# Side-chain swaps in a nanobody against hydrogenase

The target is hydrogenase from Enterobacteriaceae: MTISPKNPVCPLANKGFLITDAQTLPSLINAHPTLLVLLQSDPNKHPEVADSWIIIPEILKQFPATSYTAAFADSEQSELIAREYRILKYPALLFFRQSRFVGSLAGLYSWQEYSTRVAALLTTPGYRQDIPVITQ

The starting nanobody, numbered sequentially rather than by an antibody scheme: EVKLVESGGGLVQPGGSLRLSCAASGFSVSFFRTGWYRQTPGKQRDLVADINFFAYTNYGDSVKGRFTISRDNTKNTVYLQMNSLKPEDTAVYYCAAHRLSSPRIKYWGQGTQVTVSS

This is the structural model for those sequences.
């Protein structure tokens, strides 16, 4: 289903995704044993963002719905969150397990690569995972 | 610049086979729904076959079982294998692509003629 309004609105809330922002994200991370968060740029300027609205839900159908919680942030809040986690490309998926950041997928990937990487990140232990070293 | 370049068209006898190629540049065929439309004189362009991001294929009713679409991501190319060709398959075949999130064709090739006659 294609979005055509003047200011397209991300439809993921209707697909079971929670809405989050920079202020509520820490609470969401602590409340859910496995959380993934979609960060996105302005879909009017970057049409690949709208592709992610179809791709990400299809990937997640491969996993039991009880094994994860999914959320997204709008473009303004995505930028704030991206700074904290050093995300440089959109769309991006951030993965949290047991209240810890375990990794991210920044940018678009092929179907096979998404399927492989998402499976790995959803099953990665949440204890003392090395976070990408970006200290700037 | 985006380009779609078709090749492989030509004249073939009924019952014969052809393989069309659509080489893409300026975008990745793996991220787009890419495929083939055909047009006969006096008609609109009709879907022949396409393949999407998830590798799902879709075929026009008149070609199911005779045509096969495939994709080679390393060559950024989509193929149409056309078997058991009939005179009614005679048309200009166009490669076309659009984003997964948009039903409107974004890119068209220039077309290649396929003629099936004895």
């Amino acid at each position: 289903m294609t979005i055509s309004p003047k200011n397209p609105v991300c439809p993921l809330a209707n697909k079971g995704f929670l809405i989050t922002d920079a202020q509520t994200l820490p609470s969401l991370i602590n409340a859910h044993p496995t959380l993934l968060v979609l960060l996105q740029s302005d879909p009017n300027k970057h049409p690949e963002v709208a592709d992610s609205w179809i791709i990400i839900p299809e990937i997640l159908k491969q996993f039991p719905a009880t094994s994860y919680t999914a959320a997204f942030a709008d473009s303004e809040q995505s930028e704030l969150i991206a700074r904290e986690y050093r995300i440089l490309k959109y769309p991006a998926l951030l993965f949290f397990r047991q209240s810890r950041f375990v990794g991210s997928l920044a940018g678009l990937y092929s179907w096979q690569e998404y399927s492989t990487r998402v499976a790995a990140l959803l099953t990665t232990p949440g204890y003392r995972q090395d976070i990408p070293v970006i200290t700037q | 610049e985006v380009k779609l370049v078709e090749s492989g068209g030509g004249l073939v006898q009924p019952g014969g086979s052809l393989r069309l190629s659509c080489a893409a540049s300026g975008f990745s065929v793996s991220f787009f729904r890419t495929g083939w439309y055909r047009q006969t004189p006096g008609k609109q362009r009709d879907l022949v076959a396409d393949i999407n991001f998830f590798a799902y294929t879709n075929y026009g009713d008149s070609v199911k079982g005779r045509f096969t679409i495939s994709r080679d991501n390393t060559k950024n190319t989509v193929y149409l294998q056309m078997n058991s060709l009939k005179p009614e398959d005679t048309a200009v075949y166009y490669c076309a692509a659009h984003r997964l999130s948009s039903p409107r064709i974004k890119y068209w090739g220039q077309g290649t003629q396929v003629t099936v006659s004895s």

All structures here are computer models, and all effects on binding are predicted from them rather than measured.

## Step 1

Q: In the binder's CDR3, Arg99 forms a salt bridge with target Asp51 and rests against Pro47 and Glu48. Binder Leu100 meets target Ile54 and Ile55, and its backbone hydrogen-bonds to Asp51. What does Arg99Tyr/Leu100Lys do?

A: The variant is a far poorer predicted binder, with no reliable placement on the target. Removing the salt bridge and putting a charge beside isoleucines could both hurt, but this step cannot separate them.

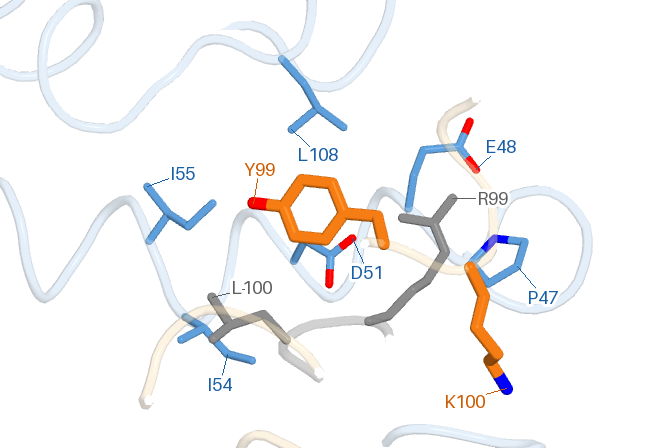
Arg99Tyr/Leu100Lys, with old side chains gray, new ones orange, and target residues, including Asp51, Ile54 and Ile55, blue. Only one of the repeated predictions is pictured each time, with dashes for its possible hydrogen bonds; the text follows the consensus of the predictions, so the two can differ.

## Step 2

Q: Binder Ser101 sits against target Ala50 and hydrogen-bonds through backbone and side chain to Asp51, the partner of binder Arg99. How does Arg99Lys/Ser101Tyr fare?

A: It is far inferior by the score, and its position is uncertain. Lysine keeps the charge but lacks arginine's flat, branched tip, while tyrosine may be too large for serine's space.

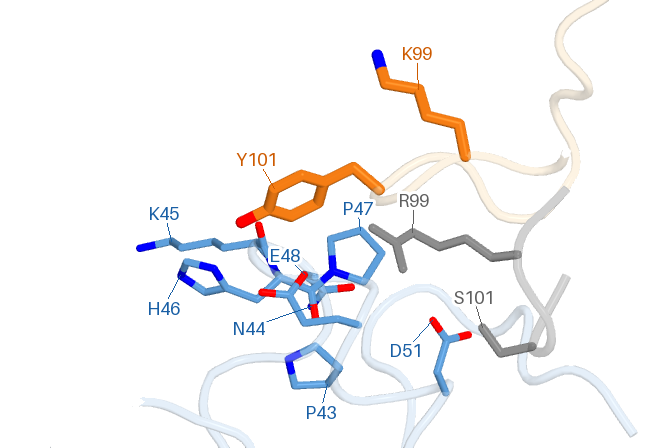
Arg99Lys/Ser101Tyr laid onto the parent's pose, with target Pro47, Glu48 and Asp51.

## Step 3

Q: Phe53, in the binder's CDR2, lies among target Ile55, Tyr109, Ser110, Trp111 and Tyr114. What follows from Phe53Val?

A: We expect a much weaker binder, and no dependable complex emerges. Valine is hydrophobic too, but probably too short to cover this largely aromatic patch.

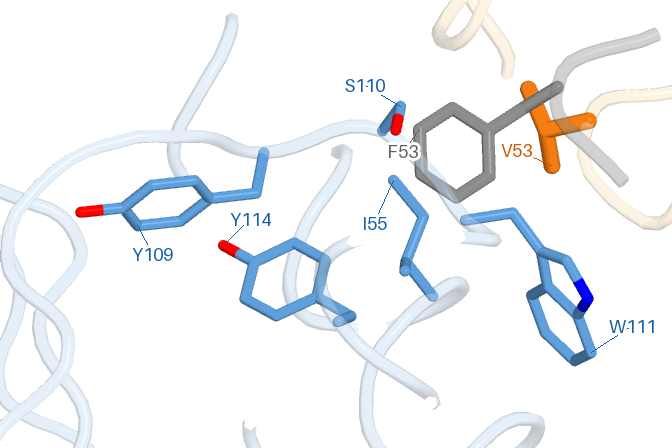
Phe53Val with target Ile55, Tyr109, Trp111 and Tyr114.

## Step 4

Q: Neither binder Ser28 in CDR1 nor Tyr56 in CDR2 touches the target consistently. What happens with Ser28Thr/Tyr56Lys?

A: This is a better predicted binder, and it becomes the parent sequence. The new residues make no lasting contact either, so contacts do not explain the gain, and neither swap can be credited alone.

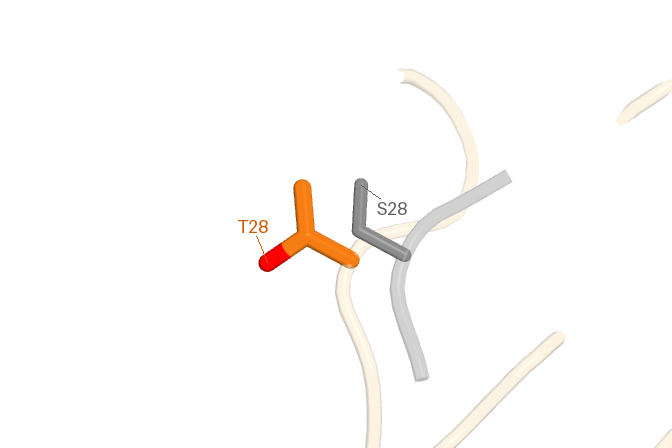
Ser28Thr, with no target residue close enough to draw.

## Step 5

Q: Binder Phe54, in CDR2, contacts target Ile54, Ile55, Glu58 and Trp111, all in helices. How does Phe54Trp compare?

A: By the score, it is far inferior. Tryptophan still meets target Ile54, Glu58 and Trp111 but loses Ile55, suggesting that the larger ring cannot settle in the same way.

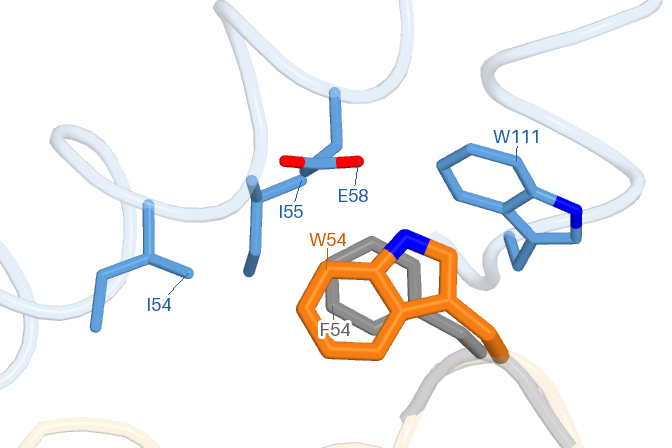
Phe54Trp with target Ile54, Ile55, Glu58 and Trp111.

## Step 6

Q: Binder Leu100 leans on target Ile54 and Ile55. What is the effect of Leu100Asn?

A: The result is a poorer predicted binder. Asparagine only grazes target Asp51 and Ile54. Although close to leucine in size, its polar amide is presumably a poor partner for hydrocarbon side chains.

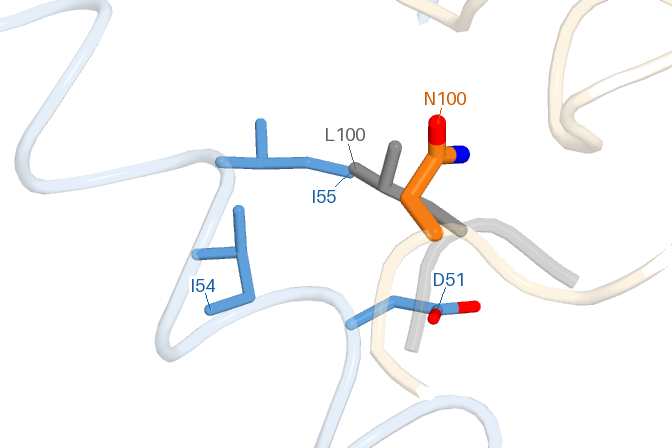
Leu100Asn with target Asp51, Ile54 and Ile55.

## Step 7

Q: Return to binder Phe54, against target Ile54, Ile55, Glu58 and Trp111. What about Phe54His?

A: It is expected to be a much weaker binder and cannot be placed with confidence. Histidine retains a flat ring, but its polar nitrogens may be costly to bury on this mostly hydrophobic surface.

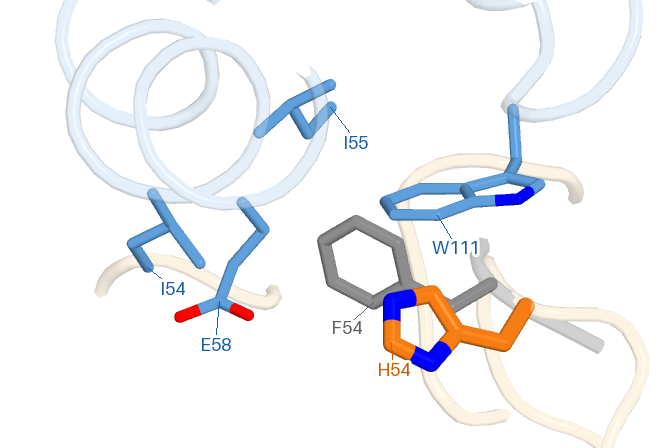
Phe54His beside target Ile54, Ile55, Glu58 and Trp111.

## Step 8

Q: Binder Phe31, in CDR1, touches target loop residues Leu108 and Tyr109, while binder Phe53 covers the adjoining patch around Trp111. Where does Phe31Lys/Phe53Arg rank?

A: It is far inferior by the score, with no trustworthy arrangement of the chains. Flexible, charged side chains probably replace the rings' packing badly, though the share due to Phe31Lys is unknown.

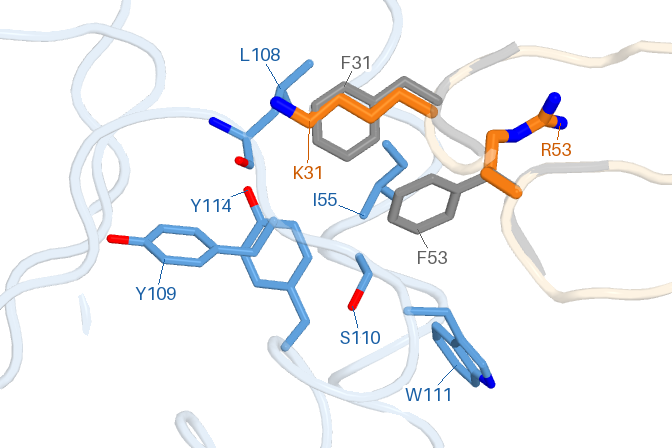
Phe31Lys/Phe53Arg laid onto the parent's pose, with target Leu108, Tyr109 and Trp111.

## Step 9

Q: Ser102, in the binder's CDR3, has no regular partner on the target. What does Ser102Arg change?

A: It gives a better predicted binder and joins the parent sequence. Arginine brushes target Pro43, Asn44 and Pro47. Meanwhile, binder Arg99 loses target Glu48, and binder Leu100 loses target Ile54. The longer reach may help, although such light contacts are a thin explanation.

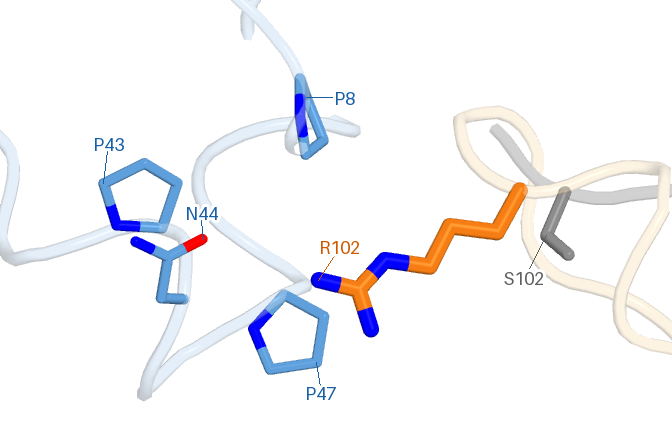
Ser102Arg with target Pro43, Asn44 and Pro47.

## Step 10

Q: Binder Phe54 now rests on target Glu58 and Trp111. How does Phe54Leu fare?

A: A much weaker binder is expected, and its placement is unresolved. Hydrophobicity alone seems insufficient here, perhaps because branched leucine fits against target Trp111 less well than a flat phenyl ring.

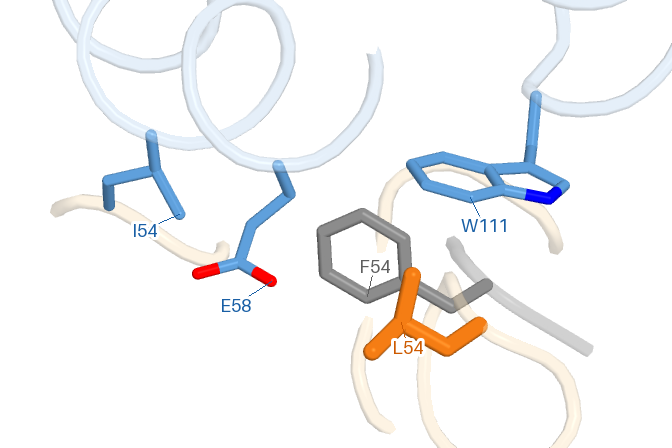
Phe54Leu with target Ile54, Glu58 and Trp111.

## Step 11

Q: Binder Arg99 still touches target Pro47 and pairs with Asp51. What does Arg99Tyr do by itself?

A: It makes a far poorer predicted binder, without a reliable complex. This swap, paired with another in step 1, is therefore damaging alone. The likely reason is that neutral tyrosine cannot form the salt bridge.

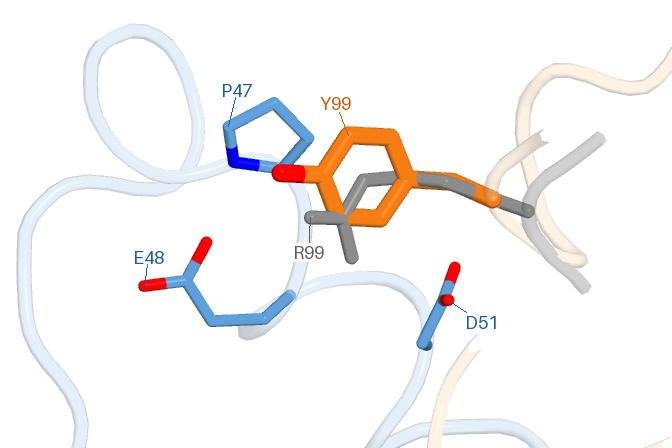
Arg99Tyr with target Pro47, Glu48 and Asp51.

## Step 12

Q: Binder Val29, in CDR1, makes no persistent target contact. What comes of Val29Ala?

A: The two are about level by the score, so the parent sequence stays. Alanine also lacks a steady partner. Binder Leu100 regains target Ile54, with no evident benefit.

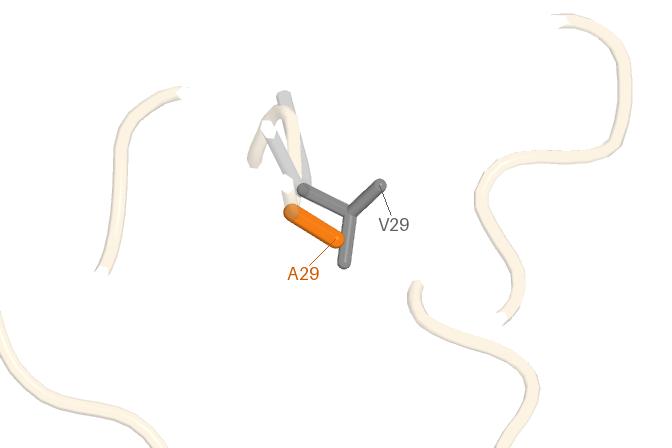
Val29Ala, with no target residue near enough to show.

## Step 13

Q: Binder Arg99 holds the salt bridge to target Asp51, and binder Arg102 skims target Pro43, Asn44 and Pro47. What about Arg99Asn/Arg102Tyr?

A: This variant is far inferior by the score and has no convincing position. Both positive charges are gone. Losing the salt bridge could suffice, as step 11 suggests, so Arg102Tyr cannot be judged separately.

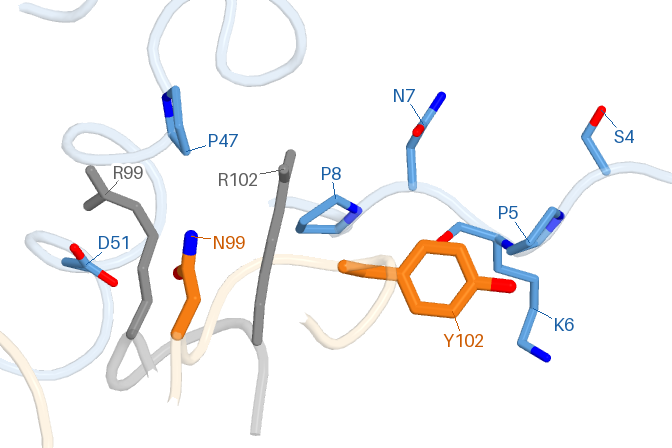
Arg99Asn/Arg102Tyr laid onto the parent's pose, with target Pro8, Pro47 and Asp51.

## Step 14

Q: Binder Phe53 still lies among target Ile55, Tyr109, Ser110, Trp111 and Tyr114. How does Phe53Val behave in the present parent sequence?

A: Once again it is a far poorer predicted binder that cannot be placed reliably. The swaps adopted since step 3 apparently do not compensate for losing this ring.

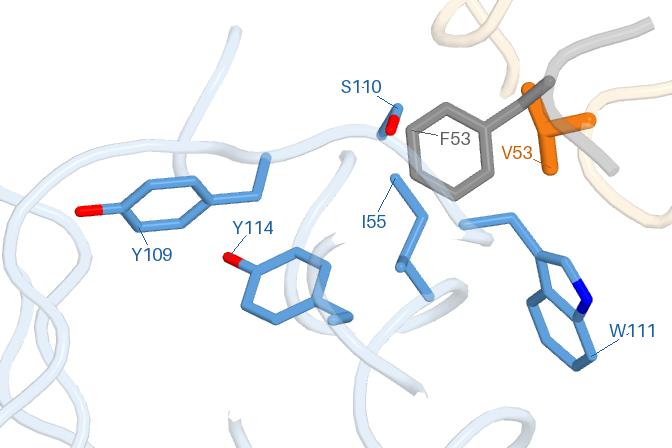
Phe53Val beside target Ile55, Tyr109, Trp111 and Tyr114.

## Step 15

Q: Phe53Tyr adds a hydroxyl to the same binder ring, on the same target patch. What do you expect?

A: It is a comparable predicted binder and is not carried forward. Tyrosine contacts target Ile55, Ser110 and Trp111 and hydrogen-bonds to the backbone of Tyr109, Ser110 and Trp111. These bonds may offset its lost packing against Tyr109 and Tyr114. Binder Leu100 also recovers target Ile54.

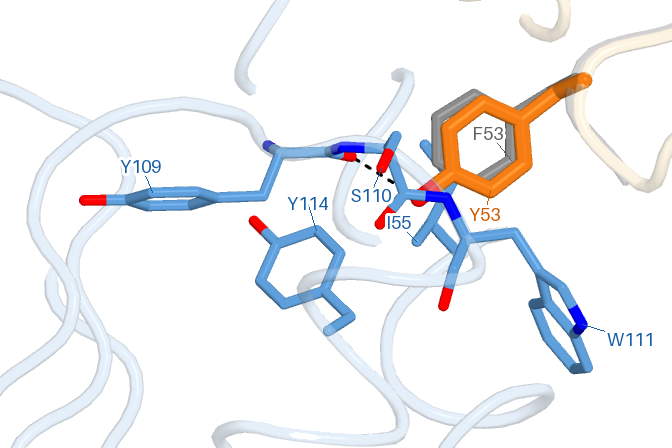
Phe53Tyr with target Tyr109, Ser110 and Trp111.

## Step 16

Q: Arg33, in the binder's CDR1, has no sustained contact with the target. How does Arg33Val compare?

A: It is superior by the score and enters the parent sequence. Valine has no steady contact either. Binder Leu100 regains target Ile54, but that brings no gain in steps 12 and 15, so the contacts leave this result unexplained.

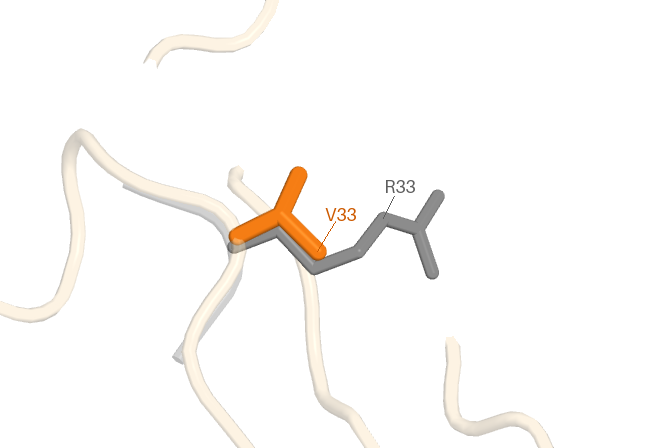
Arg33Val, with no target residue within drawing range.

## Step 17

Q: Binder Arg99 and Ser101 both engage target Asp51, while touching Pro47 and Ala50 respectively. What does Arg99Phe/Ser101Asp do?

A: We expect a much weaker binder, and the modelled arrangement is uncertain. The pair removes a positive charge and adds a negative one near target Asp51, plausibly turning attraction into repulsion.

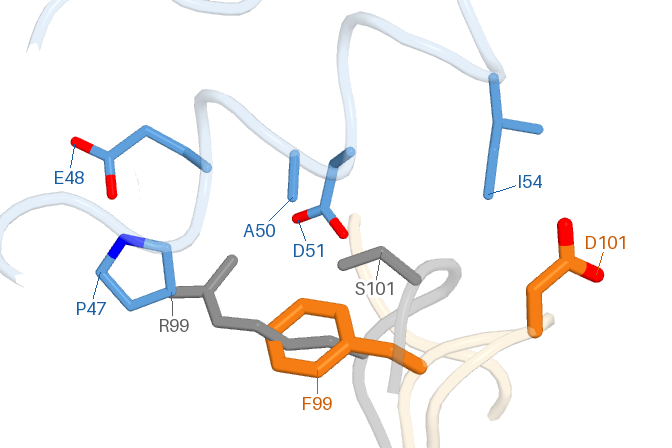
Arg99Phe/Ser101Asp laid onto the parent's pose, with target Pro47, Ala50 and Asp51.

## Step 18

Q: Binder Phe54 now meets target Ile55, Glu58 and Trp111. What happens with Phe54Ala?

A: It is a poorer predicted binder. Alanine keeps only target Trp111. Binder Phe53 picks up target Glu58 but loses Tyr109, Ser110 and Tyr114, and binder Leu100 gains target Asp51.

The drop is milder than with tryptophan, histidine or leucine, although the parent sequences differ. Perhaps a gap lets neighbours adjust, whereas an ill-matched side chain gets in their way.

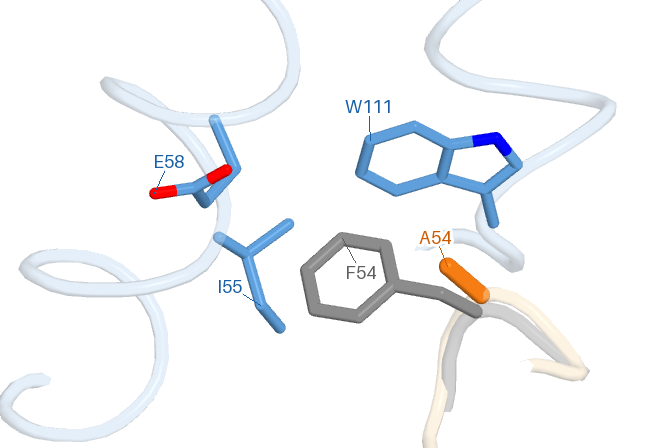
Phe54Ala with target Ile55, Glu58 and Trp111.

## The resulting design

The best design overall comes from step 16 and carries Ser28Thr/Arg33Val/Tyr56Lys/Ser102Arg. It is a far better predicted binder than the start, with an interface modelled at moderate confidence.

Its sequence is: EVKLVESGGGLVQPGGSLRLSCAASGFTVSFFVTGWYRQTPGKQRDLVADINFFAKTNYGDSVKGRFTISRDNTKNTVYLQMNSLKPEDTAVYYCAAHRLSRPRIKYWGQGTQVTVSS

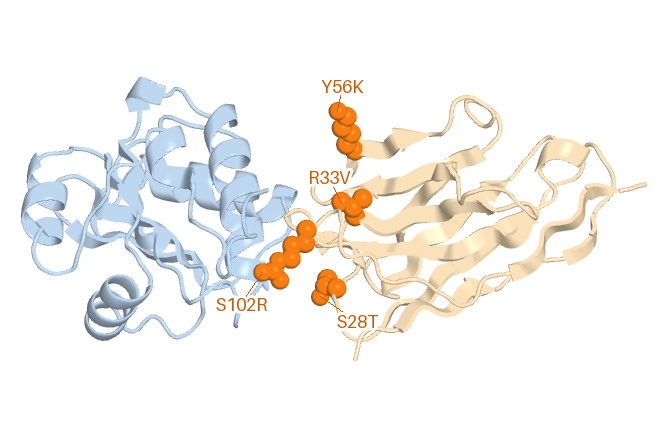
The whole final complex, with the target pale blue, the binder pale orange, and side chains that differ from the start as orange spheres.

## What this target wants from a binder

The predictions favor aromatic rings in CDR2, facing the surface around target Ile55 and Trp111. Binder position 53 takes phenylalanine or tyrosine about equally well, while position 54 prefers phenylalanine to every alternative tried. Binder Phe31 extends this packing to target Leu108, Tyr109 and Ser110, though it is never tested alone.

In CDR3, they favor arginine at 99 for the salt bridge to target Asp51, and hydrophobic leucine at 100 against target Ile54 and Ile55. A small hydrogen-bonding serine appears to suit binder position 101, on the evidence of paired swaps only. Arginine at 102 adds contact with target Pro47.

The predicted gains all come from positions that begin without steady target contact, so these are worth exploring while the central contacts are preserved. The swaps to avoid, by these predictions, are those that remove the ring at binder position 53, reshape the one at 54, make 100 polar, or take away the arginine that pairs with target Asp51.